Shaping a nanobody against the CID domain of human Pcf11

How does a binder grip a helical surface where a few greasy side chains lie among amides and charges? It has to cover the nonpolar groups while giving the polar ones partners to replace the water they lose. That is the problem posed by this site on the CID domain of human pre-mRNA cleavage complex 2 protein Pcf11.

Target sequence: AREDACRDYQSSLEDLTFNSKPHINMLTILAEENLPFAKEIVSLIEAQTAKAPSSEKLPVMYLMDSIVKNVGREYLTAFTKNLVATFICVFEKVDENTRKSLFKLRSTWDEIFPLKKLYALDVRVNSLD

Starting nanobody: EVQLVESGGGLVQAGGSLRLSCAASGFTVSKYLMGWYRQAPGKQRVVVAWILRGGSTFYPDSVKGRFTISRDNAKNTVYLQMNSLKPEDTAVYYCAKWADYGTARRHWGQGTQVTVSS

This is the structural model for those sequences.
Amino acid sequence: AREDACRDYQSSLEDLTFNSKPHINMLTILAEENLPFAKEIVSLIEAQTAKAPSSEKLPVMYLMDSIVKNVGREYLTAFTKNLVATFICVFEKVDENTRKSLFKLRSTWDEIFPLKKLYALDVRVNSLD
Amino acid sequence: EVQLVESGGGLVQAGGSLRLSCAASGFTVSKYLMGWYRQAPGKQRVVVAWILRGGSTFYPDSVKGRFTISRDNAKNTVYLQMNSLKPEDTAVYYCAKWADYGTARRHWGQGTQVTVSS
Repeated sequence: AREDACRDYQSSLEDLTFNSKPHINMLTILAEENLPFAKEIVSLIEAQTAKAPSSEKLPVMYLMDSIVKNVGREYLTAFTKNLVATFICVFEKVDENTRKSLFKLRSTWDEIFPLKKLYALDVRVNSLD
Repeated sequence: EVQLVESGGGLVQAGGSLRLSCAASGFTVSKYLMGWYRQAPGKQRVVVAWILRGGSTFYPDSVKGRFTISRDNAKNTVYLQMNSLKPEDTAVYYCAKWADYGTARRHWGQGTQVTVSS
């Protein structure tokens, strides 16, 4: 049950290698269907941002965005915990065009994540850019 | 400006039917994933139906076979047909426009009350 749901989610997550709206929407729907396992699914997504090749990191960040905006609840709390670390890890390892996409993504978060976290995020991004 | 206006709620006896409507403006419903959600007193808001761009539909087991989501693209309206209603279906029902990744937040209507009496 739990182990099977997480294994299936991880498998589909690993196939998310480009910005595919249908794939991101499907993984978001699956996240809502598996809300009791939100902490486990968040952990899988955060690990994927770290281990995915640089060219495949942005789709995973967009998945996080889709989940916090379309599901929220326990997912918002769980993603908020490591938001700064996750974002910075991706930001450091991607090209300039992808960084522009990450800035645009950040600009949509003012009413989503706590302002304290967003401020800390912005300070760290400014020190690296 | 995105607006979603739900209507069609009311009081109905158990076993009865209702059809909810969600009139949308500011966007074209057929271009987005649309959903119906409900929130019972003291409970979290939960999904009861989705309709994708291509027309495919999804339902949680609690309503599968009883609820049908549909849309009328000419009227830019999404519907929820609810049959075989149970007291457990009593809730405020909300229409939602899905937030595509990297865009503005999900949009909700103000909701319509459905009350199912035993």

Numbering runs sequentially along each chain and follows no antibody scheme. All structures and outcomes here are computed predictions, unconfirmed by experiment. Each candidate mutates the working design, the best nanobody so far, and is compared with it.

Q: Binder W50 in CDR2 rests on target I29. In CDR3, T103 makes a backbone hydrogen bond to target K69, and R106 touches target N70 and bonds to its backbone. Can W50S, T103S and R106K together be regarded as beneficial?

A: No, they are predicted to be detrimental, and the start remains the working design. Both hydrogen bonds survive, but S50 has no steady contact and binder W98 loses target N25. Lost packing may be the cost, though no single mutation can be blamed.

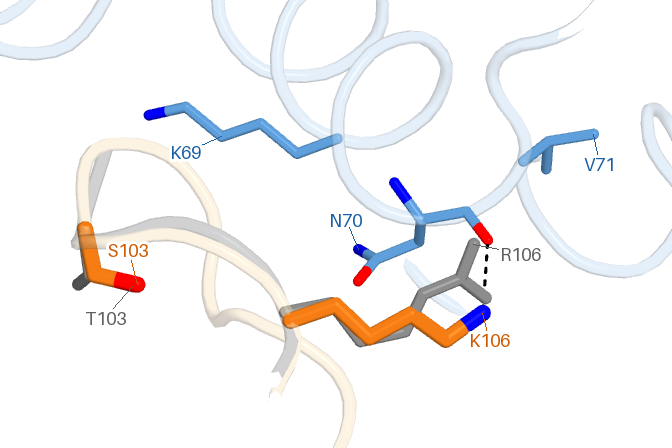
R106K and T103S beside target K69, N70 and V71, with old side chains gray, new ones orange and target residues blue. These views use one predicted model apiece and draw its polar contacts as dashes; a bond that most other predictions lack is treated as absent in the text.

Q: Binder L33 in CDR1 touches target N25. In CDR3, W98 hydrogen-bonds to target N25 and lies against it, T28, I29 and N70, while Y101 meets target N19, K21, I24 and Y62. Are L33V, W98H and Y101F likely to strengthen binding?

A: No, they are predicted to weaken it greatly. The nanobody cannot be placed reliably, so there are no contacts to explain why.

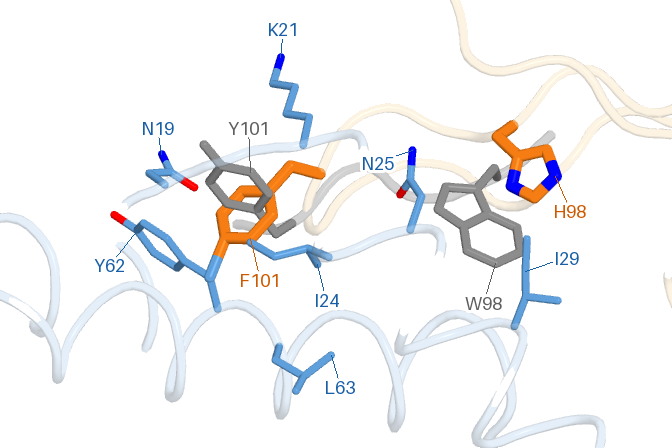
Y101F and W98H among target N19, K21, I24, N25, I29 and Y62.

Q: Binder L33, W50 and W98 together cover target N25 and I29. Is the L33V, W50S, W98Y variant worth pursuing?

A: Yes, it is predicted to bind better and becomes the working design. V33 still touches target N25, S50 only grazes target I29, and Y98 keeps target I29 and N70 without the hydrogen bond to N25. Binder L52 now leans on target I29, but the contacts do not readily explain the gain.

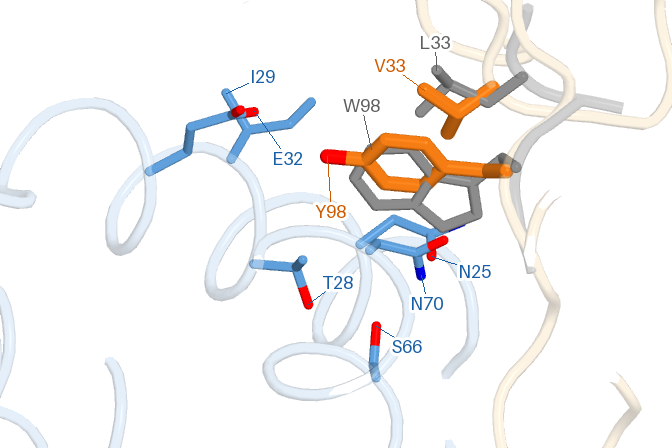
W98Y and L33V near target N25, T28, I29 and N70.

Q: Binder F58 in CDR2 lies on target M26 and I29, Y101 meets target K21, I24 and Y62, and T103 bonds to target K69. Could you help me understand how F58H, Y101F and T103S affect recognition?

A: Predicted recognition suffers badly. H58 adds a hydrogen bond to target E33, F101 stays against target K21 and Y62, and S103 keeps the backbone bond. However, binder G102 loses its bond to target D65, and binder V47 leaves target E32. CDR3 may sit less well, although the three effects cannot be separated.

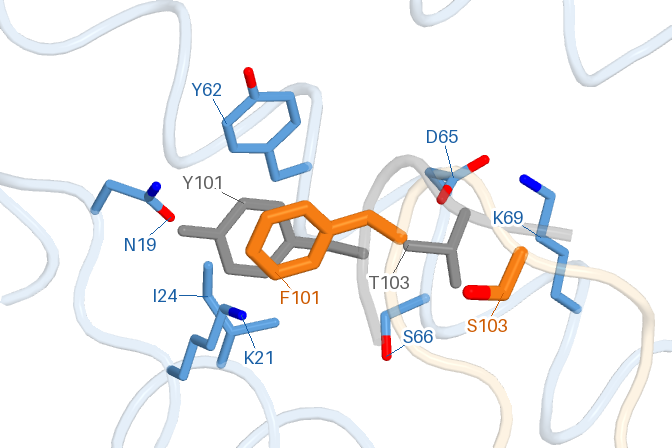
Y101F and T103S with target K21, I24, Y62, D65 and K69.

Q: Binder V33 touches target N25, T103 bonds to target K69, and R105 in CDR3 forms a salt bridge with target E111. What happens when the binder carries V33S, T103E and R105V?

A: Predicted binding deteriorates sharply, and no dependable arrangement emerges. Adding an acid while removing the partner of target E111 may make CDR3 a poor match in charge.

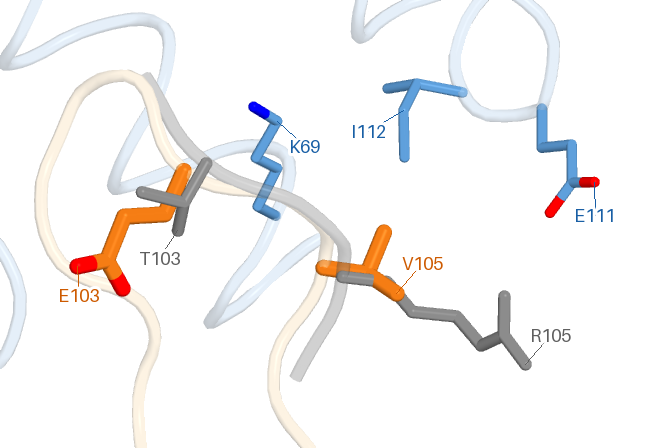
T103E and R105V near target K69, E111 and I112.

Q: Binder S50 only brushes target I29. Can S50I be regarded as beneficial for engaging the target?

A: No, it is predicted to be highly detrimental, leaving the binding geometry uncertain. Serine and tryptophan are both accommodated here, so the trouble may be isoleucine's branching close to the backbone more than its size.

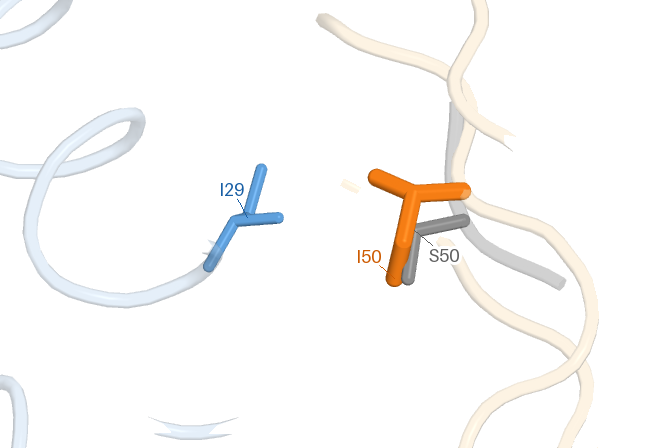
S50I beside target I29.

Q: Binder V33 touches target N25, S50 grazes target I29, and Y98 rests on target I29 and N70. Are V33I, S50W and Y98W likely to strengthen binding?

A: Yes, stronger binding is predicted, and this becomes the working design. I33 touches target N25, W50 covers target I29 and E32, and W98 regains its hydrogen bond to target N25. With both tryptophans back, this candidate differs from the start only by L33I, which suggests that isoleucine fits here better than leucine.

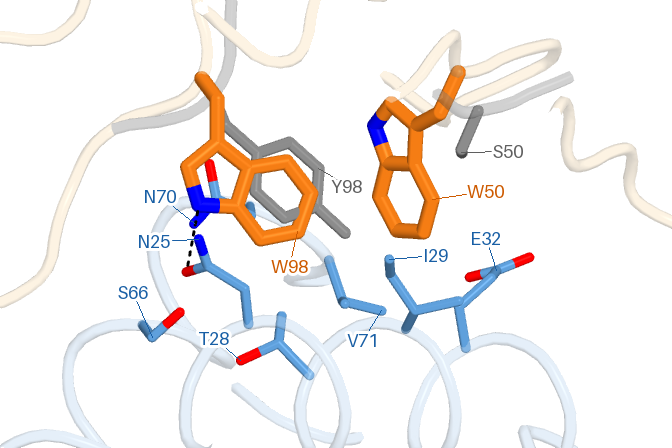
Y98W and S50W with target N25, T28, I29, E32 and N70.

Q: Binder W98 spans target N25, T28, I29 and N70. Is the W98S variant worth pursuing?

A: No, it is predicted to bind far worse, with no trustworthy placement. Serine is presumably too small to replace a ring that offers both a broad surface and a hydrogen bond donor.

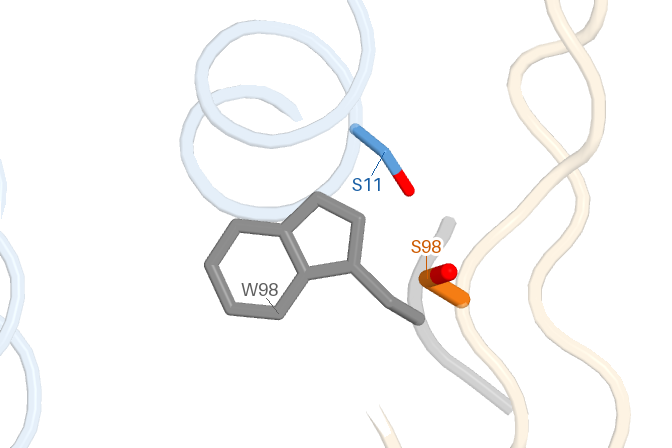
W98S with target S11, the old binder laid onto the new pose.

Q: Binder F58 now lies against target I29 and E33. Could you help me understand the effect of F58H alone on recognition?

A: Predicted recognition improves, and H58 joins the working design. It only skims target M26, I29 and E33, while binder Q44 regains target R73 and binder R106 settles against target N70. A smaller, more polar ring may suit this partly acidic patch, but its own contacts offer little explanation.

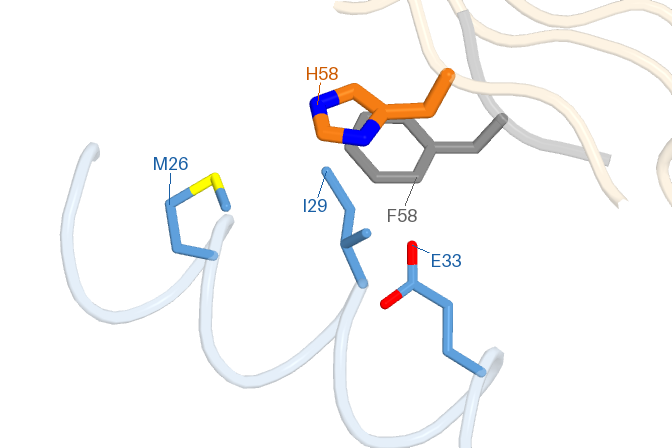
F58H near target M26, I29 and E33.

Q: Binder T103 makes its backbone hydrogen bond to target K69. What happens to binding with T103E alone?

A: It is expected to deteriorate greatly. The backbone bond stays, yet no salt bridge to target K69 appears, and binder R105 loses its salt bridge with target E111. The added acid may upset nearby charge pairing, so a neighbouring lysine does not guarantee a welcome for glutamate.

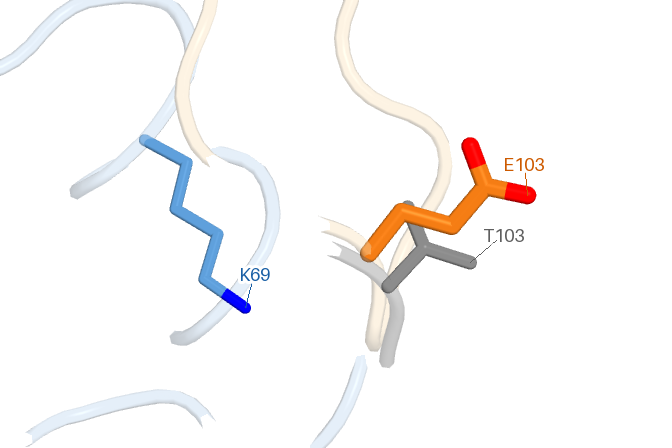
T103E beside target K69.

Q: Binder W50 covers target I29 and E32, Y101 meets target N19, K21, I24 and Y62, and R106 bonds to the backbone of target K69 and N70. Can W50S, Y101F and R106K be regarded as beneficial?

A: No, the set is predicted to be strongly detrimental. S50 hardly reaches its neighbours, F101 loses target N19, and K106 holds only target N70. Binder W98 also parts from target N25. Several small losses plausibly add up.

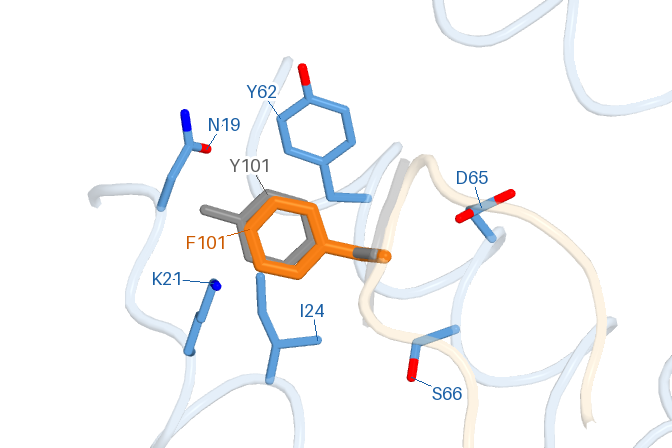
Y101F among target N19, K21, I24, Y62, D65 and S66.

Q: Binder H58 lightly touches target M26, I29 and E33. Is H58Y likely to strengthen binding?

A: No, it is predicted to be about neutral, so histidine stays. Tyrosine lies against target I29, E32 and E33, while framework contacts around target R73 rearrange. More contact at this position need not mean a better design.

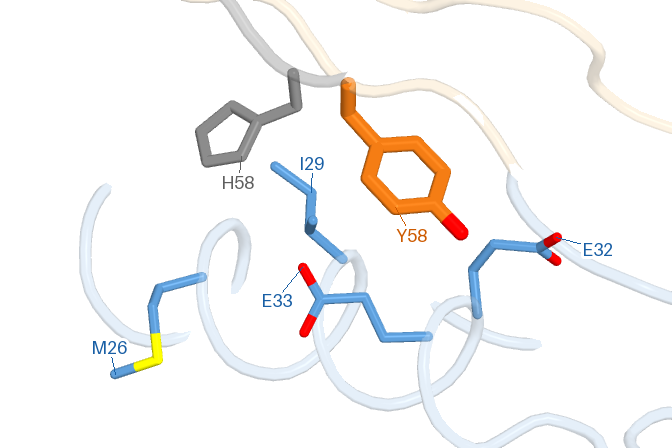
H58Y with target M26, I29, E32 and E33.

Q: Binder T103 still engages target K69 through a backbone hydrogen bond. Is the T103G variant worth pursuing?

A: Yes, it is predicted to bind better and becomes the working design. The bond persists, and binder H58 now rests on target M26. Glycine allows backbone angles that threonine resists, so it may let the loop make the same bond with less strain.

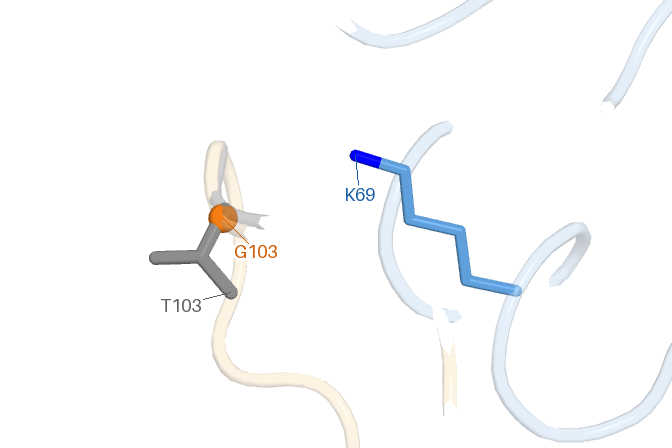
T103G beside target K69.

Q: Binder I33 sits against target N25. I wonder, how does I33Q affect recognition?

A: Modelled recognition suffers severely. Q33 hydrogen-bonds to target N25, but binder W98 loses both its bond and its packing there, and binder W50 leaves target E32. Glutamine seems to compete with W98, gaining one hydrogen bond at the expense of a better arrangement.

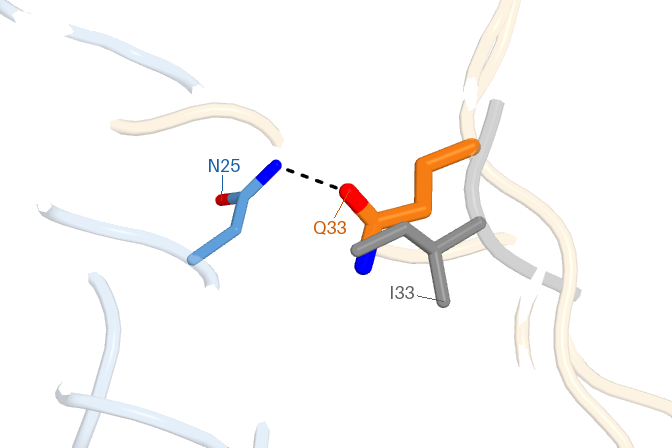
I33Q beside target N25.

Q: In the binder's CDR2, L52 grazes target M26 and I29, and R53 sits near the like charge of target K21. Binder W98 spans target N25, T28, I29 and N70. What happens with L52G, R53V and W98S?

A: Predicted binding falls steeply, and no reliable complex forms in the model. W98S is very damaging alone, so it could mask any relief of charge repulsion.

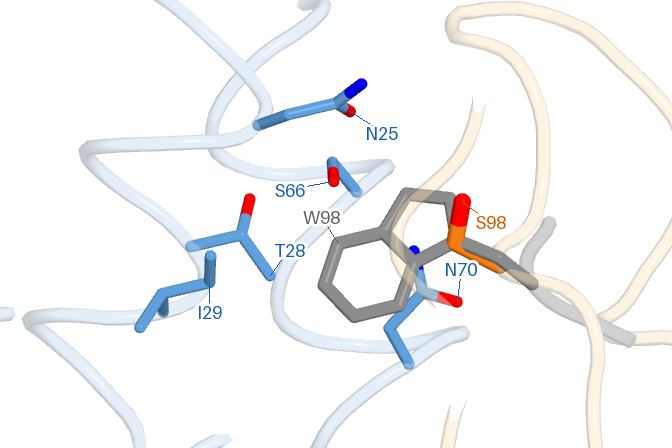
W98S with target N25, T28, I29, S66 and N70.

The best design overall carries L33I, F58H and T103G, and is predicted to bind far better than the start.

Its sequence: EVQLVESGGGLVQAGGSLRLSCAASGFTVSKYIMGWYRQAPGKQRVVVAWILRGGSTHYPDSVKGRFTISRDNAKNTVYLQMNSLKPEDTAVYYCAKWADYGGARRHWGQGTQVTVSS

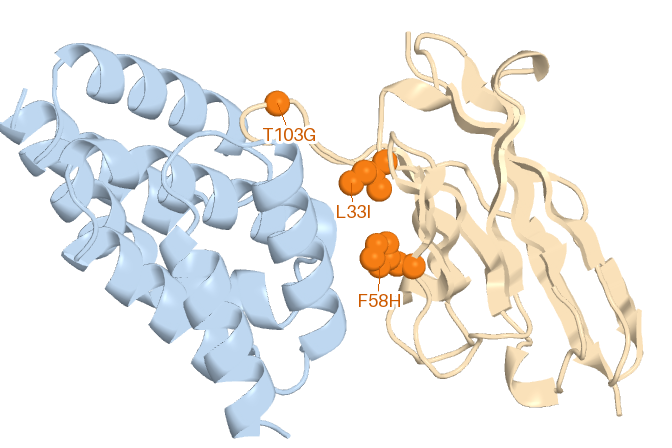
The whole final complex, with the target pale blue, the binder pale orange and the changes L33I, F58H and T103G as orange spheres.

So what does this target want? At the centre, the predictions favor large aromatics over target N25 and I29, supplied by binder W98 and W50, with nonpolar I33 alongside. Tyrosine at binder position 98 also serves in combination with V33 and S50. At position 58, histidine and tyrosine fare about equally, and histidine outranks phenylalanine.

Around that centre, the favored CDR3 sets Y101 against target K21, I24 and Y62, pairs D100 with target K21, and pairs R105 with target E111. Binder A99, G102 and G103 make backbone hydrogen bonds to target N70, D65 and K69 respectively, and binder R106 holds the target backbone at K69 and N70. The framework adds contacts with target E32 and R73.

In the binder, the predictions argue against serine at 98, isoleucine at 50, glutamine at 33 and glutamate at 103. Y101F, T103S and R106K appear only in losing combinations, so they call for caution, though their individual effects remain unknown.